The target is HU, a bacterial DNA-binding protein that helps compact the chromosome.

Its sequence is: MNKTELIEALAAQAGLSKADAGRAVEALFGDEGLIAGTLRKGDRVQITGFGTFVARKREARTGRDPRTGGEIQISAANVPAFKPGQALKDALN

The starting design, a helical minibinder of 94 residues, is: SERELWAELFREAFEEALRIWRENGKKSLEDFLDIARSVFESRVKDDEAEIEFELLLASMQELYEEYGPGDDPDQLEIFIIQAFRAELKEFLSQ

In silico complex, binder last:
Amino acid sequence: MNKTELIEALAAQAGLSKADAGRAVEALFGDEGLIAGTLRKGDRVQITGFGTFVARKREARTGRDPRTGGEIQISAANVPAFKPGQALKDALN
Amino acid sequence: SERELWAELFREAFEEALRIWRENGKKSLEDFLDIARSVFESRVKDDEAEIEFELLLASMQELYEEYGPGDDPDQLEIFIIQAFRAELKEFLSQ
């Protein structure tokens, strides 16, 4: 299921127009949406029973190249992750 | 502290995952991360600890994508050990 198919399914299941479902999906999952925006602020998006979207900033630092043993520069990054909730895991099994 | 307790749990899960991964032939980073995730989930039922462990594993995956040694099993093992130690040190500094 891709984004277009998700929008159509959401519209049907929630009783929304495709336009309204499209706006809702973009508001949640878009680059300027609620999930990305919340994670950029250092906050979580927790959906109890489903899971938690999180991110952590990794600071720039030096590390070791495992091939050569030489020093390398590791850039800063904001590392995203998702932790599935127990109810979701149970629903899949 | 709670962070120190979690770090010990992370280390214990890492060591068991490394043992299993070695026994399974050192196949890939993805296999190691799957094993580590499974071991940790079997031992720890704390949502916050699981989130922090998942973040640690995610950071190892990103480091691999930037600086990883490819498919050589011995170089991959060195990478996994060094990356985990670095991430655990960072976790404890917070």

The site lies mostly on HU's strands and loops, where nonpolar Val54, Pro66, Ile72, Ile74 and Val79 sit among positively charged arginines and lysines. The binder meets it mainly with its third and fourth helices. All structures and outcomes here are a model's predictions, untested by experiment. Each design makes substitutions in the parent sequence, the best binder up to that point.

What happens on changing Tyr67 to Ser, at the end of the binder's third helix? The tyrosine rests on HU's Ile72 and Ile74 and hydrogen-bonds to its Gln73 backbone. By the model, this design is less likely to bind. No reliable complex emerges, perhaps because serine cannot cover the isoleucines.

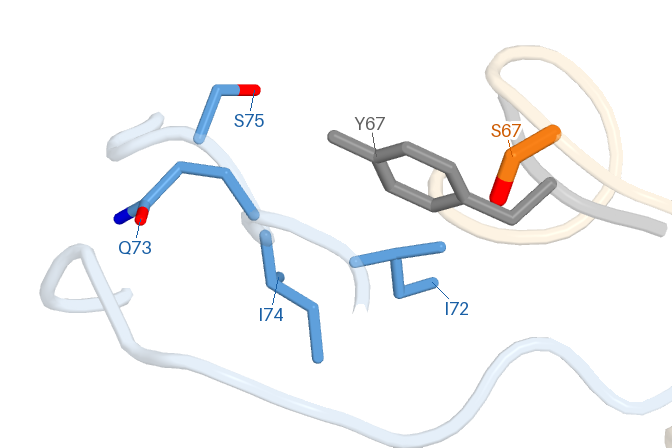
Tyr67 to Ser near HU's Ile72, Gln73 and Ile74, with the old side chain gray, the new one orange and target residues blue. Each close-up shows one of several predicted models, with close polar atoms joined by dashes; the text follows the consensus of the predictions, so the two can differ.

And Tyr67 to Arg, facing the same isoleucines? Predicted binding is again less likely than for the parent sequence, and the binder's placement is uncertain. Length alone seems not to replace the ring, so tyrosine stays.

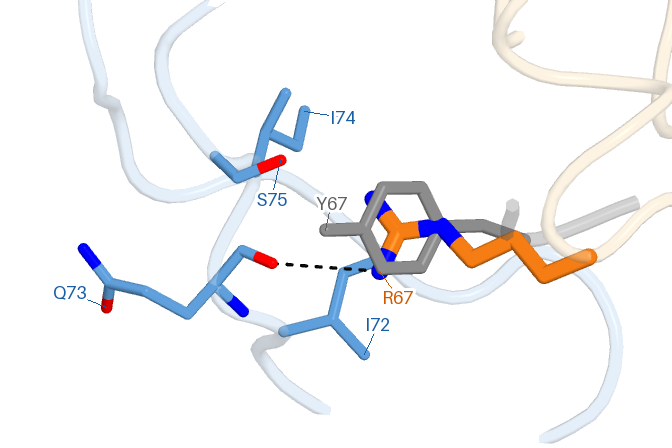
Tyr67 to Arg near HU's Ile72, Gln73 and Ile74.

How does Ile51 to Leu fare? This third-helix isoleucine touches HU's Arg44, Val54 and Lys83. The modelled chance of binding hardly moves, and isoleucine is retained. Leucine keeps HU's Lys83 and trades the others for Thr52, apparently an even exchange.

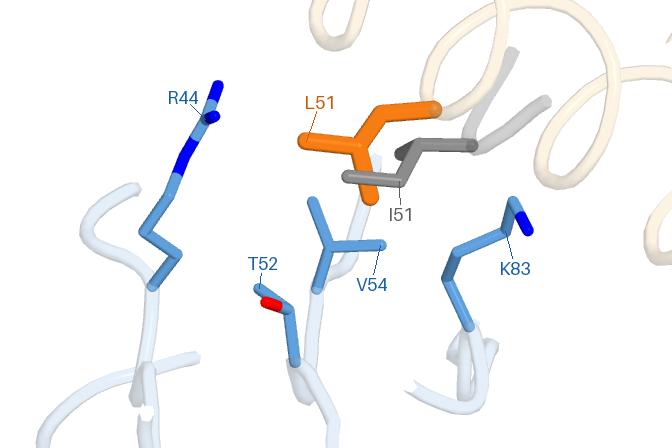
Ile51 to Leu among HU's Arg44, Thr52, Val54 and Lys83.

What about Glu62 to Met, where the third helix lies against HU's Val79? The model finds this design far more likely to bind, and it becomes the parent sequence. Methionine touches the same valine, probably sparing the cost of stripping water from a charge beside a nonpolar surface. The binder's Pro69 also reaches HU's Arg67.

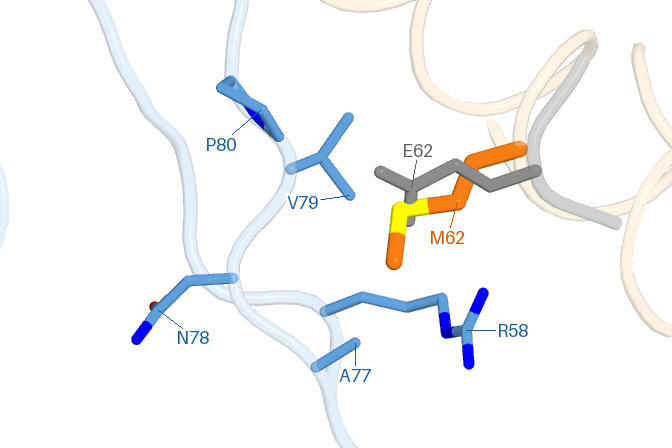
Glu62 to Met near HU's Arg58, Val79 and Pro80.

What does Glu48 to His do? This third-helix glutamate forms a salt bridge with HU's Arg44. Binding becomes less likely in the model, so the substitution is dropped. Histidine only grazes the arginine, which also loses contact with the binder's Ile51. The missing charge pair is a plausible cause.

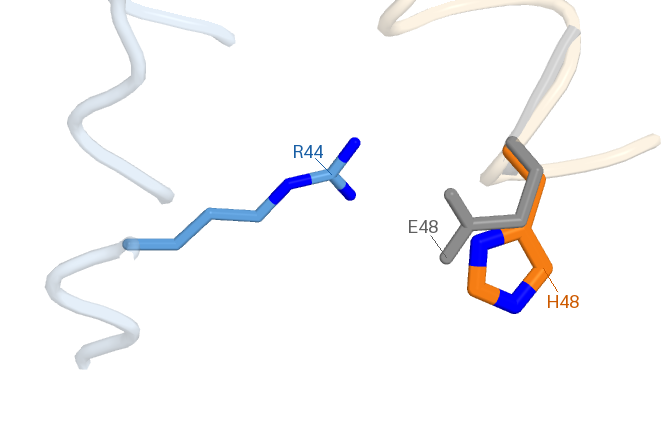
Glu48 to His beside HU's Arg44.

What comes of combining Glu48 to Met, Leu55 to Pro, Gln75 to Arg and Phe79 to Leu? Glu48 pairs with HU's Arg44, and Leu55 covers its Val54, Ala55, Arg56 and Ala81. From the fourth helix, Gln75 and Phe79 touch HU's Arg67 and Pro66, respectively. The design is far less likely to bind, by the model, and has no dependable placement. Proline may disrupt the third helix, though its effect is not isolated.

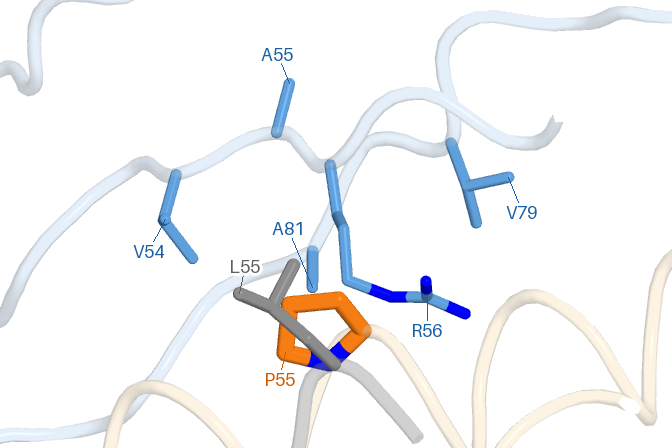
Leu55 to Pro near HU's Val54, Ala55, Arg56 and Ala81.

How about Ile51 to Leu, Leu55 to Gln, Met62 to Ala and Gln82 to Asp? The first two sit on HU's Val54 and its neighbours, Met62 on its Val79, and fourth-helix Gln82 skims its Arg64 and Pro66. Predicted binding is about as likely as before, and the parent sequence stands. Asp82 gains a salt bridge to HU's Arg64, Gln55 covers less of the strand, and Ala62 still touches the valine. Gains and losses may cancel.

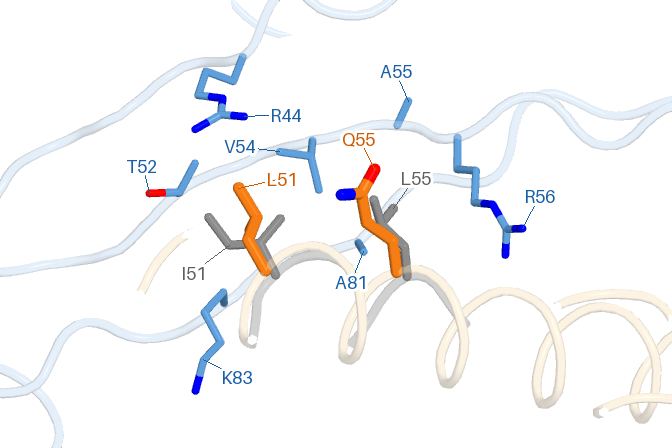
Leu55 to Gln and Ile51 to Leu near HU's Thr52, Val54, Arg56 and Lys83.

What follows from Gln75 to Tyr, where the fourth helix meets HU's Arg67? The model rates binding as more likely, and tyrosine is carried forward. It lies against the same arginine, which gains a backbone hydrogen bond with the binder's Pro69. A flat ring may support arginine better and steady this target loop.

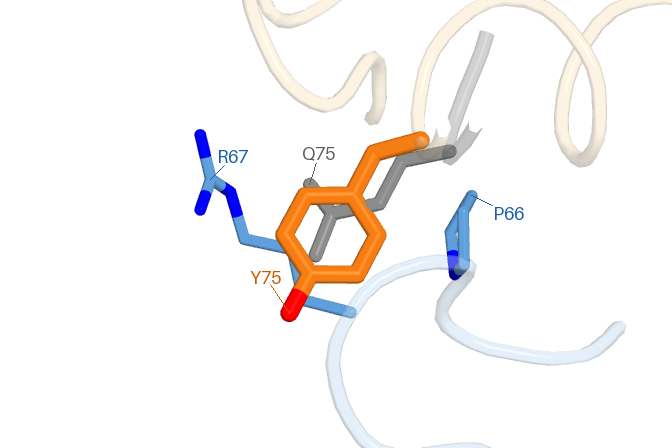
Gln75 to Tyr beside HU's Pro66 and Arg67.

How do Glu54 to Trp, Leu56 to Asn, Ser59 to Met and Ile78 to Trp fare together? In the third helix, Glu54 brushes HU's Ala81 and Phe82, Leu56 brushes its Arg56, and Ser59 meets its Val79. Fourth-helix Ile78 rests on HU's Pro66. This design is less likely to bind in the model. All four new residues make contact, but the binder's Leu55, Leu63 and Glu87 each lose a partner, so the added bulk may disturb the fit.

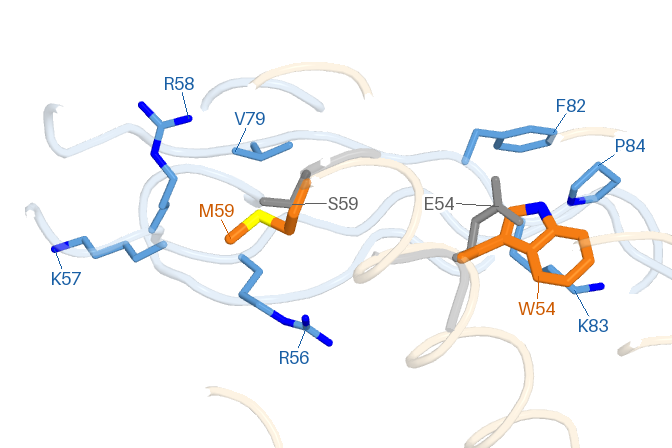
Ser59 to Met and Glu54 to Trp near HU's Arg58, Val79 and Lys83.

What of Glu50 to Gln, where the third helix leans on HU's Lys83? The predicted likelihood of binding is essentially unchanged, so glutamate stays. Glutamine keeps the contact and hydrogen-bonds to the lysine, suggesting that charge is dispensable here.

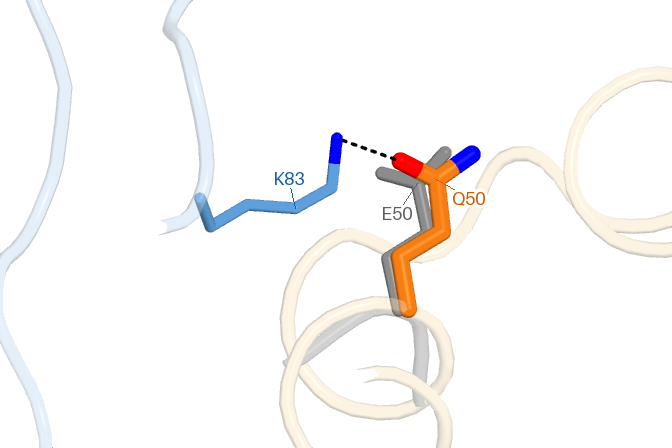
Glu50 to Gln beside HU's Lys83.

And Glu54 to His? The glutamate scarcely reaches HU's Ala81 and Phe82. By the model, this design is less likely to bind than the parent sequence. Histidine settles against HU's Lys83, whose salt bridge moves from the binder's Glu41 to Asp47. As with tryptophan, losing an acid near this lysine may matter, but the contacts give no clear explanation.

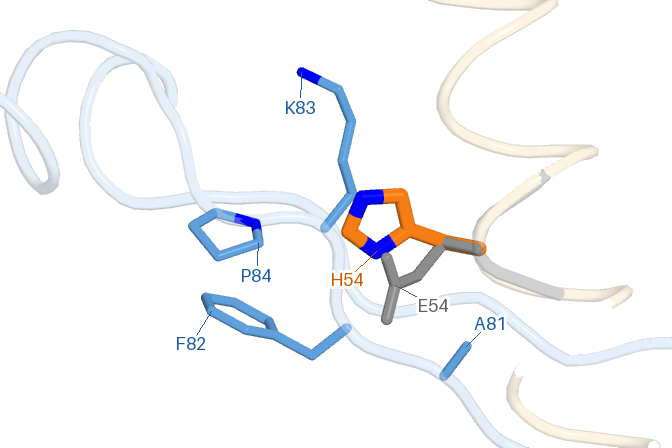
Glu54 to His near HU's Ala81, Phe82 and Lys83.

What happens with Leu63 to Glu, Pro69 to Glu, Tyr75 to Glu and Ile78 to Ala? Third-helix Leu63 lies on HU's Arg58 and Ile74, while the other three hold its Pro66 and Arg67 loop. Modelled binding becomes far less likely. The glutamates form salt bridges with HU's Arg61 and Arg67, but Ala78 hardly reaches its Pro66, and the binder's Tyr67 and Phe79 lose contacts. New charge pairs seem unable to repay the lost nonpolar packing.

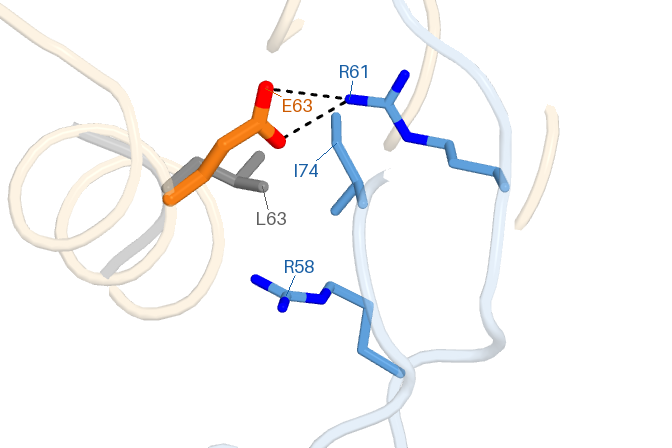
Leu63 to Glu near HU's Arg58, Arg61 and Ile74.

How does a design with Glu50 to Gln, Tyr67 to Phe, Gly68 to Ala and Glu90 to Asn compare? Glu50 touches HU's Lys83, and Tyr67 its isoleucines and now its Ser75 backbone. Loop residue Gly68 has no steady partner, and fourth-helix Glu90 pairs with HU's Arg61. The model judges binding far less likely. Phe67 keeps the isoleucines but loses the hydrogen bond, and Asn90 loses the salt bridge. Either could contribute, despite Ala68's new backbone hydrogen bond to HU's Arg67.

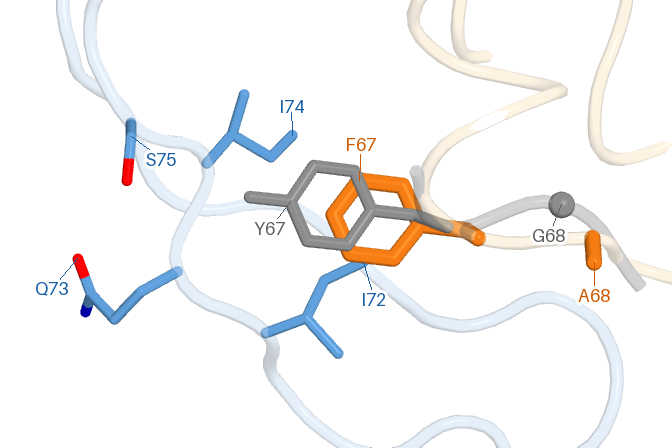
Tyr67 to Phe and Gly68 to Ala near HU's Ile72, Ile74 and Ser75.

What about Glu48 to Asp, Ser59 to Phe, Gln82 to Val and Glu87 to Gln? Glu48 pairs with HU's Arg44, Ser59 meets its Val79, Gln82 skims its Arg64, and fourth-helix Glu87 bridges its Arg56 and Arg61. The predicted chance of binding falls sharply. Asp48 keeps its salt bridge and Phe59 reaches HU's Arg56, but Val82 has no partner and Gln87 loses both bridges. Lost charge or added bulk could be responsible.

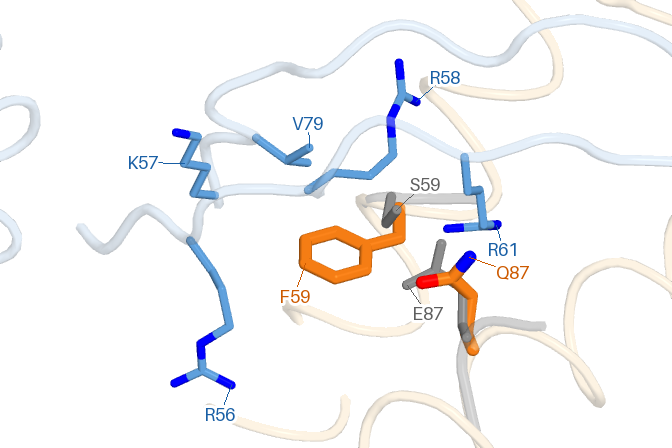
Ser59 to Phe and Glu87 to Gln near HU's Arg56, Arg61 and Val79.

What results from Ala58 to Ser, Ser59 to Asp, Gly68 to Ala and Asp71 to Leu? Ala58 lightly contacts HU's Val79 to Ala81 stretch, Ser59 rests on that valine, and the two loop residues lack steady partners. More likely to bind by the model, this design becomes the parent sequence. Ser58 hydrogen-bonds to HU's Pro80 backbone, Asp59 forms a salt bridge with its Arg58, and Leu71 covers its Pro66 and Arg67, while Ala68 only grazes the proline. The new pairings look complementary, but none can be credited alone.

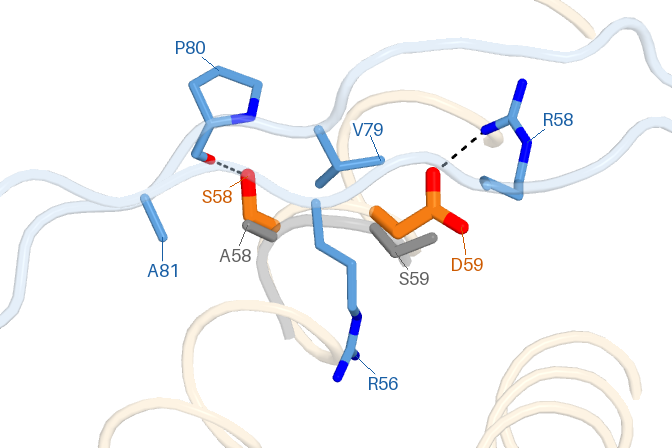
Ser59 to Asp and Ala58 to Ser near HU's Arg58, Val79 and Pro80.

How about Asp47 to Glu, Glu50 to Gln, Pro69 to Lys and Leu88 to Val? Both third-helix acids pair with HU's Lys83, Pro69 makes a backbone hydrogen bond to its Arg67, and Leu88 has no regular target contact. The model sees little difference, and the parent sequence remains. Gln50 hydrogen-bonds to HU's lysine, while Glu47 and Lys69 lose the old partners. Salt bridges gained by the binder's Glu41 and Glu66 may compensate.

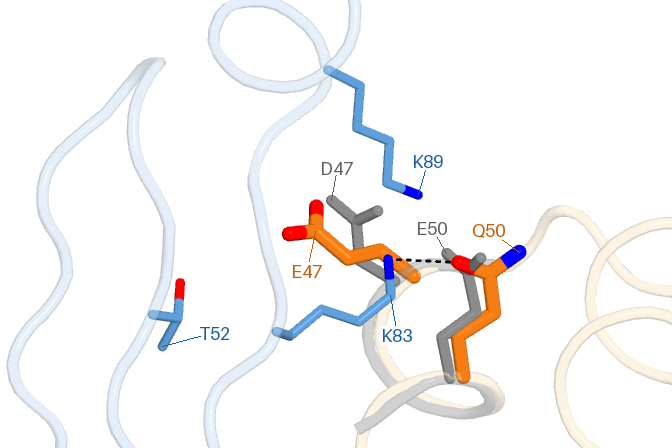
Glu50 to Gln and Asp47 to Glu near HU's Thr52, Lys83 and Lys89.

What does Glu50 to Val do, given the glutamate's salt bridge with HU's Lys83? Binding is predicted to be about equally likely, and valine is not adopted. It still touches the lysine, again suggesting that this position needs no charge.

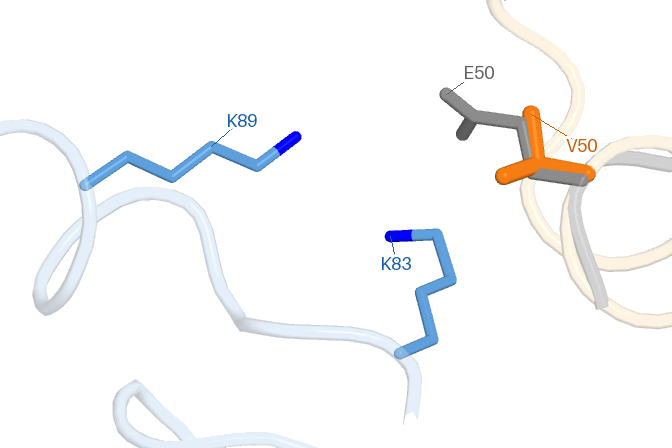
Glu50 to Val near HU's Lys83 and Lys89.

What comes of Met62 to Glu, Glu66 to Tyr, Phe79 to Ile and Glu90 to Asp? Met62 covers HU's Val79 and Pro80, Phe79 touches its Pro66, Glu90 hydrogen-bonds to its Glu59 backbone, and Glu66 has no steady partner. By the model, the design is far less likely to bind, and it is set aside. No trustworthy complex forms. Returning a charge to position 62 is a likely contributor, given its earlier effect alone.

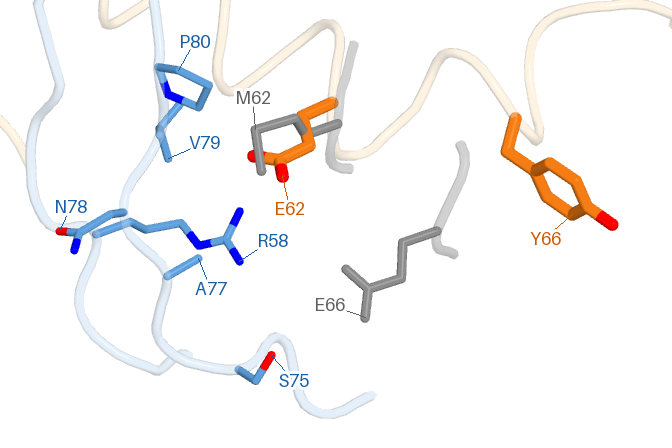
Met62 to Glu and Glu66 to Tyr near HU's Arg58, Val79 and Pro80.

The best design overall carries Ala58 to Ser, Ser59 to Asp, Glu62 to Met, Gly68 to Ala, Asp71 to Leu and Gln75 to Tyr. The model is confident of its interface and finds it far more likely to bind than the starting design.

Its sequence is: SERELWAELFREAFEEALRIWRENGKKSLEDFLDIARSVFESRVKDDEAEIEFELLLSDMQMLYEEYAPGLDPDYLEIFIIQAFRAELKEFLSQ

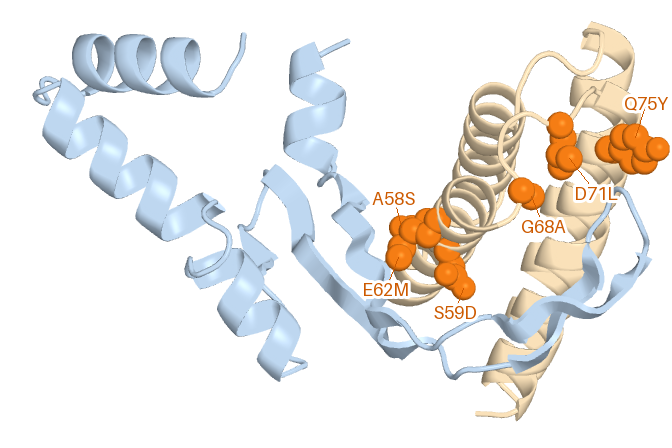
The whole final complex, with HU pale blue, the binder pale orange and side chains that differ from the start as orange spheres.

What, then, does HU want from a binder? The predictions favor nonpolar side chains along its strands: binder Ile51, Leu55 and Leu63, with the clearest evidence for Met62 on HU's Val79 and Tyr67 on its Ile72 and Ile74. Against HU's Pro66 and Arg67 they favor an aromatic Tyr75, accompanied by Leu71, Ile78 and Phe79. Around this core, the binder's Glu48, Glu52 and Asp59 pair with target arginines and Ser58 bonds to the target backbone, though the substitutions at 58, 59, 68 and 71 are supported only as a group. Binder position 50 tolerates glutamine or valine, and 51 tolerates leucine.

The predictions argue against glutamate at binder position 62, serine or arginine at 67, and histidine at 48 or 54. Less directly, the combined designs warn against proline within the third helix, bulky residues at 59, and trading nonpolar packing for extra salt bridges, even on so positively charged a target.